# Nanobody substitutions against ribosomal protein uS15c

The target is small ribosomal subunit protein uS15c from rosids: MVKNSFSSVISQEEKKENGGSVEFQVVSFTNKIRRLTSHLELHKKDYLSQRGLRKILGKRQRLLSYLSKKNKMRYKELINQLDIRESKTQ

The starting binder is a nanobody, numbered sequentially along its chain: QVQLVESGGGLVQAGGSLRLSCAASGFTVSDFVVAWYRQAPGKQRELVAAIFDDGSTIYADFVKGRFTISRGNAKNTVYLQMNSLSVEDTAVYYCATTASDDVDDDIIYWGQGTQVTVSS

The predicted pose of the binder on its target:
Amino acid sequence: MVKNSFSSVISQEEKKENGGSVEFQVVSFTNKIRRLTSHLELHKKDYLSQRGLRKILGKRQRLLSYLSKKNKMRYKELINQLDIRESKTQ
Amino acid sequence: QVQLVESGGGLVQAGGSLRLSCAASGFTVSDFVVAWYRQAPGKQRELVAAIFDDGSTIYADFVKGRFTISRGNAKNTVYLQMNSLSVEDTAVYYCATTASDDVDDDIIYWGQGTQVTVSS
């Protein structure tokens, strides 16, 4: 299911690829992560939301890995703009 | 139905200013991230600016303080104020959003774009 959604986005991007769709997905997932993180500070036992947070962190990491191979300069600019820590040892 | 409509583009002399509008329907602009992108001929779309639901903003390095993203919640509209324009800013400008809290929803909504042309 998640792979199909990701594959669908990539397929649409190939037909509509204008250079920005993967990048905006990272921006959008970062917003969702921030909201879930803030929610969980107030609702620490909401285990469904905790699972959702882990899921979207994984989705974002996969897109960041893709972007780093396709456009390393944009990847580095984007992680700095979004304050995402680049971690190869964590 | 989520819809984004850009307006405010046009022809402007170098050093001039334009204000772009992204009118949204089908969602509330203060609930989700909304971004401005641009695409010059022969280039890929690039992020210009984004405003997050909490009001925080990010800008591409090439903006160099010349542009300001904002929103008018009463009009459900996101703006891009562009000052000190140069020929390099010539592009079609698009707004974009996902308009969803669902972690499984990754659909991106793009507007049709508005042309900005800066003449020297």
């Amino acid at each position: 299911m998640v792979k199909n959604s990701f594959s669908s986005v990539i397929s649409q991007e190939e037909k509509k690829e204008n250079g920005g769709s993967v990048e905006f997905q990272v921006v959008s997932f970062t917003n969702k992560i921030r909201r879930l993180t803030s929610h969980l500070e107030l609702h620490k036992k909401d285990y469904l939301s905790q699972r959702g947070l882990r899921k979207i962190l994984g989705k974002r990491q996969r897109l960041l890995s893709y972007l780093s191979k396709k456009n390393k300069m944009r990847y580095k600019e984007l992680i700095n703009q979004l304050d995402i820590r680049e971690s190869k040892t964590q | 139905q989520v819809q984004l409509v850009e307006s405010g583009g046009g022809l402007v002399q170098a050093g001039g200013s334009l204000r772009l509008s992204c009118a949204a329907s089908g969602f509330t602009v203060s609930d989700f991230v909304v971004a401005w992108y641009r695409q010059a001929p022969g280039k890929q779309r690039e992020l210009v600016a984004a405003i997050f639901d909490d009001g925080s903003t990010i800008y591409a390095d090439f903006v160099k303080g010349r542009f300001t993203i904002s929103r008018g919640n009463a009009k459900n509209t996101v703006y891009l104020q562009m000052n000190s324009l140069s020929v390099e800013d010539t592009a079609v400008y698009y707004c974009a959003t996902t308009a969803s809290d669902d972690v499984d929803d990754d659909i991106i909504y793009w507007g049709q774009g508005t042309q900005v042309t800066v003449s020297s």

All structures here are computed models, and the binding outcomes are predictions drawn from them, not measurements.

## CDR1, CDR2 and the base of CDR3

Problem: What does Val33→Arg do in the binder's CDR1?

Solution: It causes a large predicted loss, so the starting design remains the parent. Valine rests against the target's Phe24, Ser28 and Asn31, whereas the mutant cannot be placed reliably. A long, charged side chain probably fits this snug spot poorly.

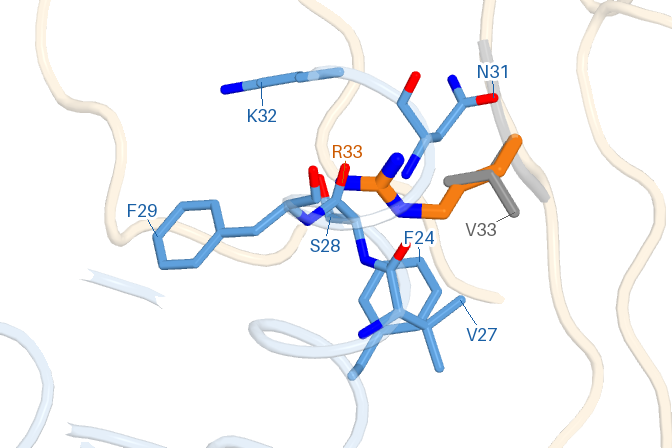
Val33→Arg laid onto the parent's pose, with the old side chain gray, the new one orange and target residues, including Phe24, Ser28 and Asn31, blue. The close-ups each come from a single predicted structure, whose polar contacts are dashed; the description keeps to bonds found in a majority of the models.

Problem: How does Thr98→Pro fare at the base of CDR3?

Solution: It brings a predicted gain and becomes the parent. Threonine hydrogen-bonds to target Ser28; proline gives up that bond but still touches Ser28 and also reaches target Phe24. Elsewhere, binder Asp106 gains a salt bridge to target Lys59, and binder Val33 leaves Ser28. Proline's nonpolar ring may suit its aromatic neighbor and steady the loop.

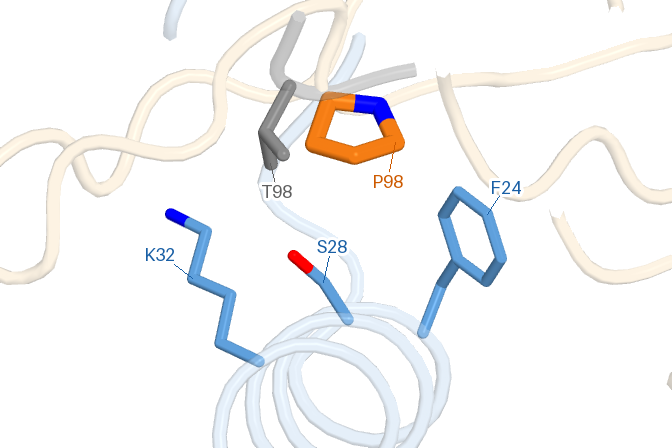
Thr98→Pro with target Phe24, Ser28 and Lys32.

Problem: What follows from Tyr59→Thr in CDR2?

Solution: A predicted loss follows. Tyrosine only grazes target Gln81, while threonine makes a backbone hydrogen bond to it, so the contacts do not explain the result.

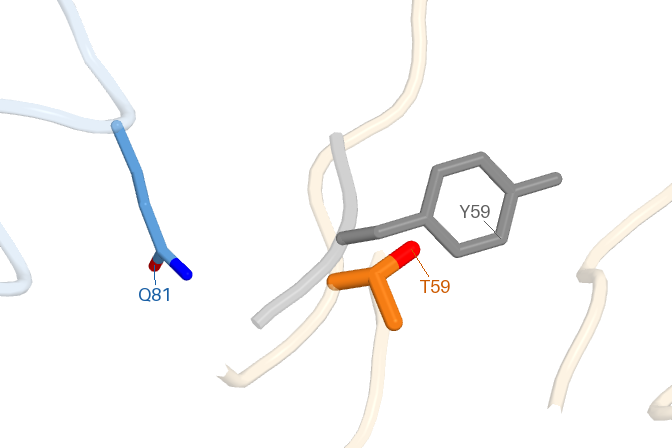
Tyr59→Thr beside target Gln81.

Problem: How does CDR1 respond to Val33→His?

Solution: The predicted loss is large. Valine's contacts with target Phe24 and Asn31 give way to an uncertain complex. Like arginine, histidine is bigger and more polar than valine, and either property could be responsible.

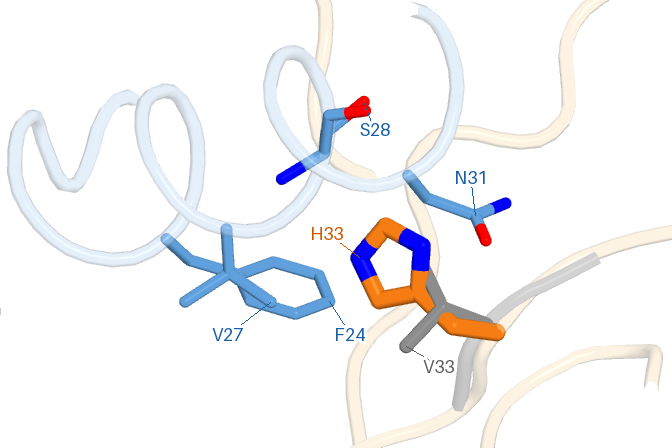
Val33→His overlaid on the parent's pose, near target Phe24 and Asn31.

Problem: What happens when Phe52→Trp enlarges a CDR2 ring?

Solution: The mutant suffers a large predicted loss. Phenylalanine lies against target Val27 and Asn31, but with tryptophan no dependable binding arrangement emerges. The double ring may be too bulky here.

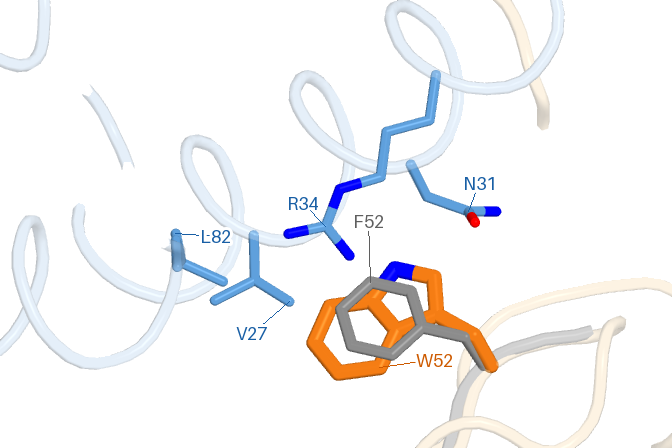
Phe52→Trp on the parent's pose, with target Val27, Asn31, Arg34 and Leu82.

Problem: What about an acid at that position, Phe52→Glu?

Solution: This is a predicted loss. The binder docks differently: in place of phenylalanine's contacts with target Val27 and Asn31, glutamate hydrogen-bonds to target Tyr47 and forms a salt bridge with target Arg51. Together with the tryptophan mutant, this suggests that the original site prefers a nonpolar group of phenylalanine's size.

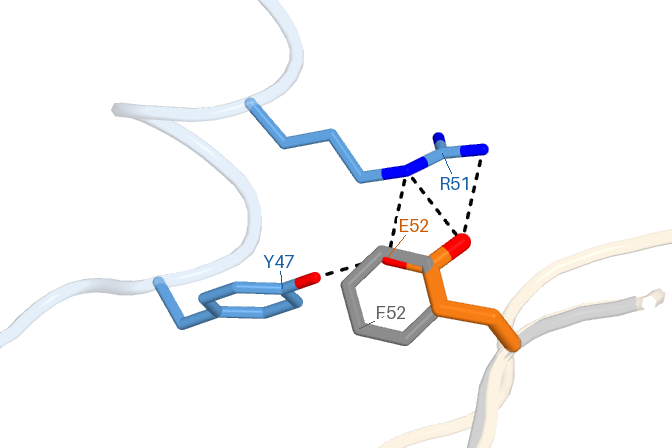
Phe52→Glu with target Tyr47 and Arg51, the parent laid onto the new pose.

## The CDR3 loop

Problem: What is the effect of Ser100→Glu in CDR3?

Solution: A large loss is predicted. Serine merely brushes target Lys32, yet the glutamate mutant has no trustworthy placement. So faint a contact cannot explain this, though the loop's shape might depend on a small residue.

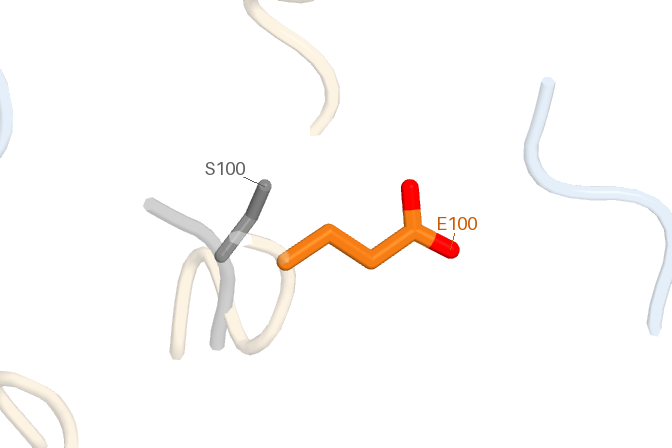
Ser100→Glu, with no target residue near enough to draw.

Problem: How does Pro98→Asp compare with the parent?

Solution: It shows a large predicted loss. Proline sits against target Phe24 and Ser28, and with aspartate the complex is poorly defined. A charge beside the aromatic ring is probably costly, as may be the added backbone freedom.

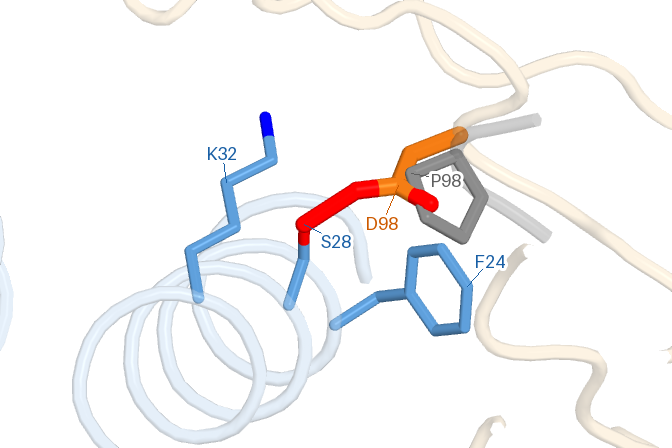
Pro98→Asp with target Phe24, Ser28 and Lys32.

Problem: What comes of Asp101→Trp + Ile108→Trp, both in CDR3?

Solution: The pair produces a large predicted loss. In the parent, Asp101 forms a salt bridge with target Arg35, and Ile108 leans on target Phe24 and Gln25. The mutant finds no convincing fit. Crowding is plausible, but neither substitution can be blamed alone.

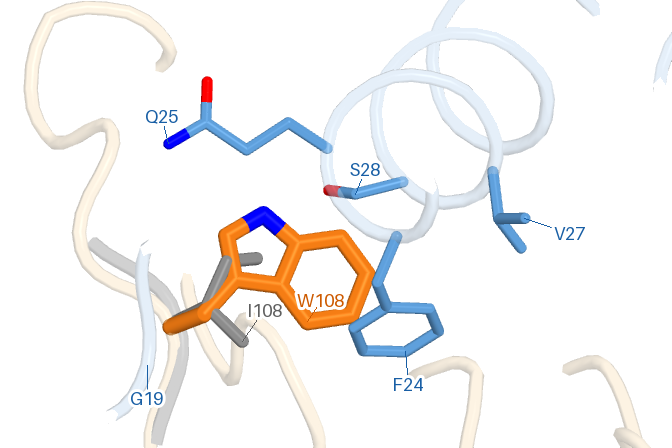
Ile108→Trp superimposed on the parent's pose, near target Phe24 and Gln25.

Problem: Where does Val103→Ser, midway along CDR3, lead?

Solution: It leads to a large predicted loss. Valine touches target Ile56 and makes a backbone hydrogen bond to target Lys59; with serine, the binder's position is in doubt. Serine is probably too small and polar to replace that hydrophobic contact.

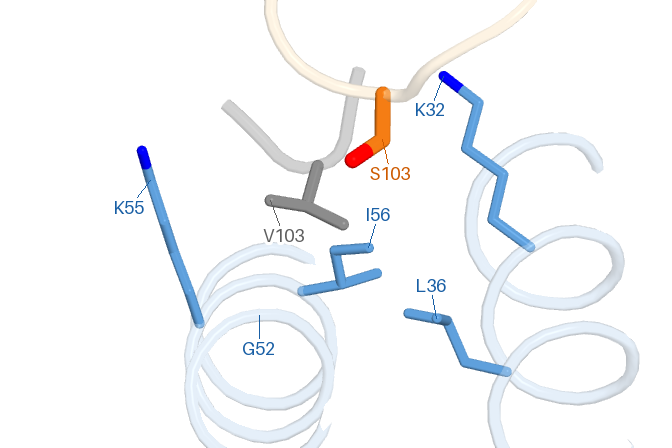
Val103→Ser with target Gly52, Lys55 and Ile56.

Problem: What if Asp101→Asn removes a charge from CDR3?

Solution: The result is a predicted gain, and Asn101 joins Pro98 in the parent. The salt bridge to target Arg35 becomes a packing contact, and binder Asp31 loses its backbone hydrogen bond to that arginine. These changes do not readily explain the gain, though a neutral amide may ease repulsion within this aspartate-rich loop.

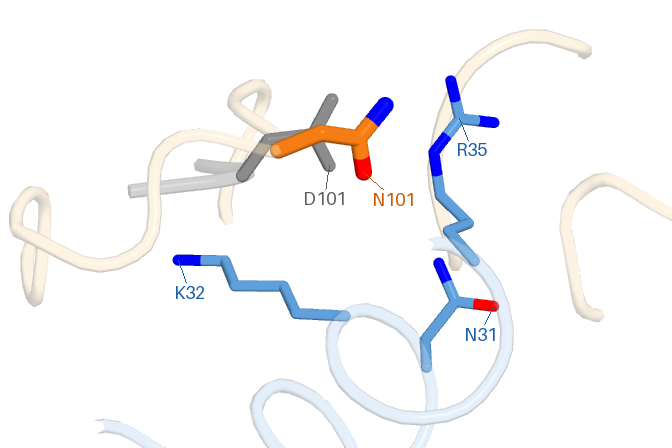
Asp101→Asn with target Asn31, Lys32 and Arg35.

## CDR1 alongside CDR3

Problem: How does Val33→Thr + Ile108→Lys, spanning CDR1 and CDR3, turn out?

Solution: It ends in a large predicted loss. Both original residues touch target Phe24, with valine also meeting target Asn31 and isoleucine target Gln25. The mutant cannot be docked with confidence. Polar groups may cover Phe24 poorly, though the two effects cannot be separated.

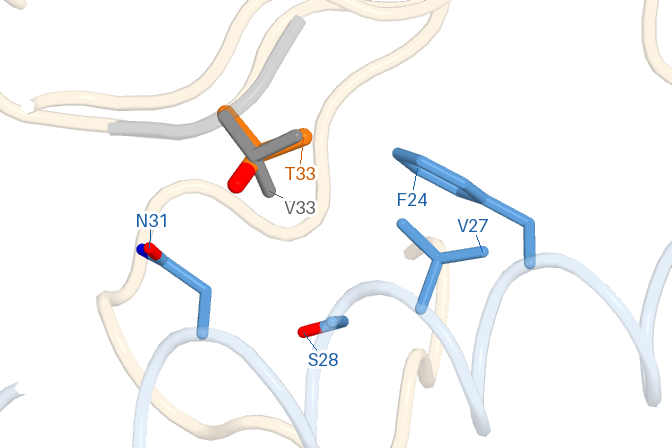
Val33→Thr laid onto the parent's pose, near target Phe24, Val27 and Asn31.

Problem: What does Ala35→Ile change in CDR1?

Solution: It incurs a large predicted loss. Alanine touches target Phe24, whereas isoleucine meets target Val27. Binder Val33 and Pro98 also lose Phe24, and binder Asp106 loses its backbone hydrogen bond to target Gln25, although binder Ile58 picks up target Leu82. The larger side chain seems to wedge its neighbors away from Phe24.

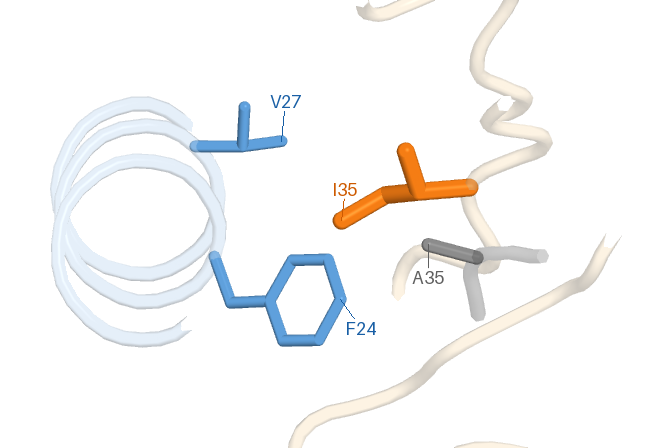
Ala35→Ile with target Phe24 and Val27.

Problem: How does CDR3 take Val103→Glu?

Solution: A loss is predicted. Glutamate keeps the contact with target Ile56 and the backbone bond to target Lys59, but loses valine's contact with target Gly52. Its methylene groups may partly stand in for valine, which would explain why it costs less than serine.

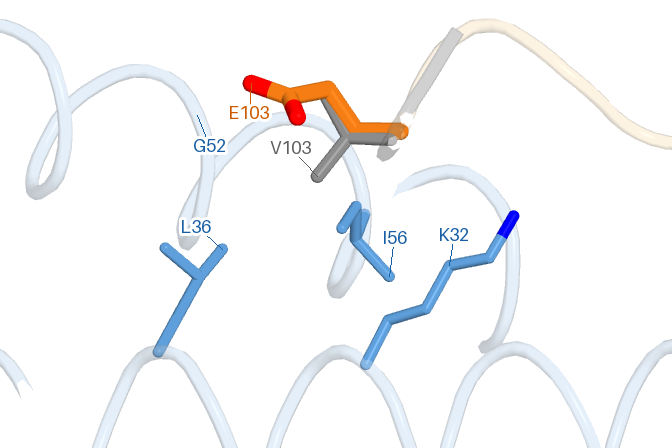
Val103→Glu with target Lys32, Leu36, Gly52 and Ile56.

Problem: What does Ser100→Tyr do in the same loop?

Solution: It gives a large predicted loss. Serine's glancing contact with target Lys32 is replaced by an unreliable complex. Tyrosine and glutamate differ chemically but are both larger than serine, which hints at a limit set by space or loop shape.

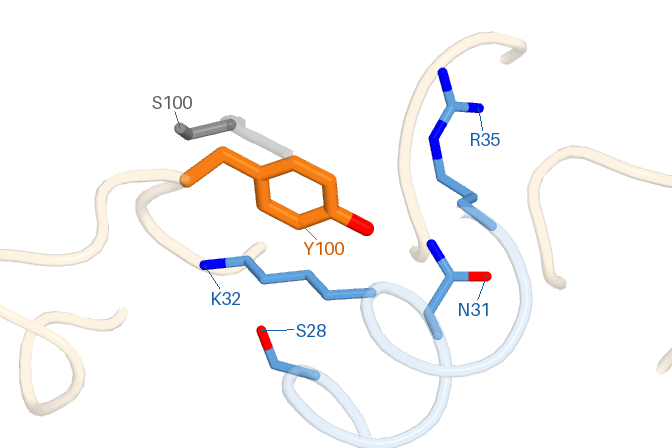
Ser100→Tyr overlaid on the parent's pose, with target Ser28, Asn31, Lys32 and Arg35.

Problem: What results from Asp102→Ser + Ile108→Val in CDR3?

Solution: Together they cause a large predicted loss. Ser102 retains the backbone hydrogen bond to target Lys32, while Val108 keeps target Phe24 but no longer reaches target Gln25. Binder Asp106 loses its salt bridge to target Lys59, and binder Ile58 gains contact with target Leu82. The loop may be less well seated, through either substitution or both.

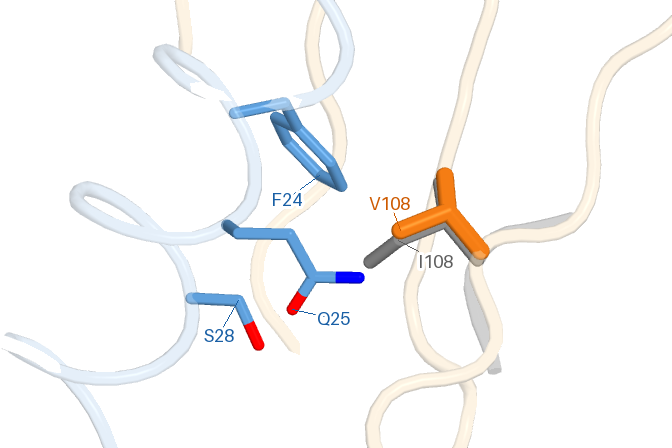
Ile108→Val with target Phe24, Gln25 and Ser28.

## CDR2 and the flanks of CDR3

Problem: How does Asp53→His + Ile107→Asp, in CDR2 and CDR3, fare?

Solution: It yields a predicted gain, and both substitutions enter the parent. Asp53 has a salt bridge to target Arg35; histidine instead lies against Arg35 and target Asn31, with hydrogen bonding to Asn31 that includes a backbone bond. Binder Asp31 regains its backbone bond to Arg35. Position 107 has no lasting target contact before or after. Histidine's fit is a plausible cause, but no mutant isolates it.

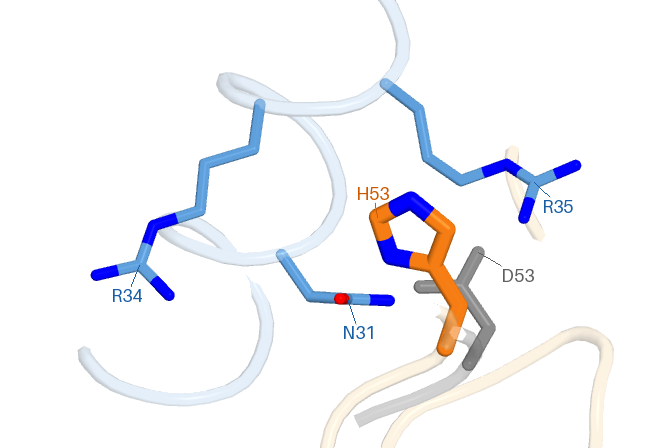
Asp53→His with target Asn31, Arg34 and Arg35.

Problem: What does Pro98→Asp do in this new parent?

Solution: The predicted loss is again large. Aspartate touches and hydrogen-bonds to target Ser28 but lacks proline's contact with target Phe24. Binder Asn101 stops resting on target Arg35, and binder Asp102 loses its backbone bond to target Lys32, while binder Ile58 gains target Leu82. This supports the idea that proline both covers Phe24 and organizes the loop.

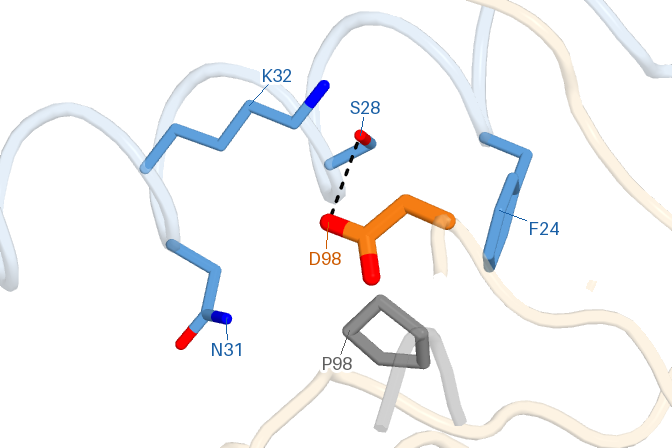
Pro98→Asp with target Phe24, Ser28, Asn31 and Lys32.

## The whole interface

The best design carries Asp53→His + Thr98→Pro + Asp101→Asn + Ile107→Asp. It shows a large predicted gain over the start, and its interface is modeled with confidence.

Its sequence is: QVQLVESGGGLVQAGGSLRLSCAASGFTVSDFVVAWYRQAPGKQRELVAAIFHDGSTIYADFVKGRFTISRGNAKNTVYLQMNSLSVEDTAVYYCATPASNDVDDDDIYWGQGTQVTVSS

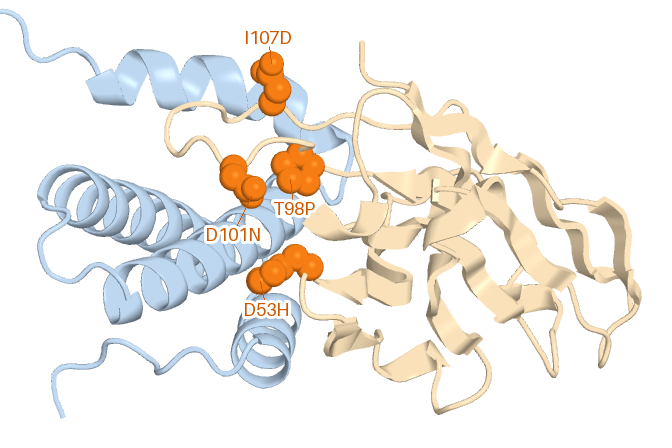
The final complex, with the target pale blue, the binder pale orange and the side chains that differ from the start as orange spheres.

The predictions favor a close-fitting, nonpolar surround for target Phe24, supplied by binder Ala35, Ala96, Pro98 and Ile108 together with framework Tyr37. Nearby, they favor the binder's compact Val33 against target Asn31, and its Phe52 against target Val27 and Asn31. In CDR3, they prefer a small serine at 100 and a hydrophobic valine at 103, facing target Gly52 and Ile56.

Acidic residues have a place, as binder Asp104 and Asp106 pair with target Lys55 and Lys59. Beside target Arg35, however, the predictions favor polar residues that pack and hydrogen-bond: binder Asn101, and His53, which is tested only together with Asp107. They argue against added bulk at binder positions 33, 35, 52 and 100, against a polar residue at 103, and against placing charge around target Phe24.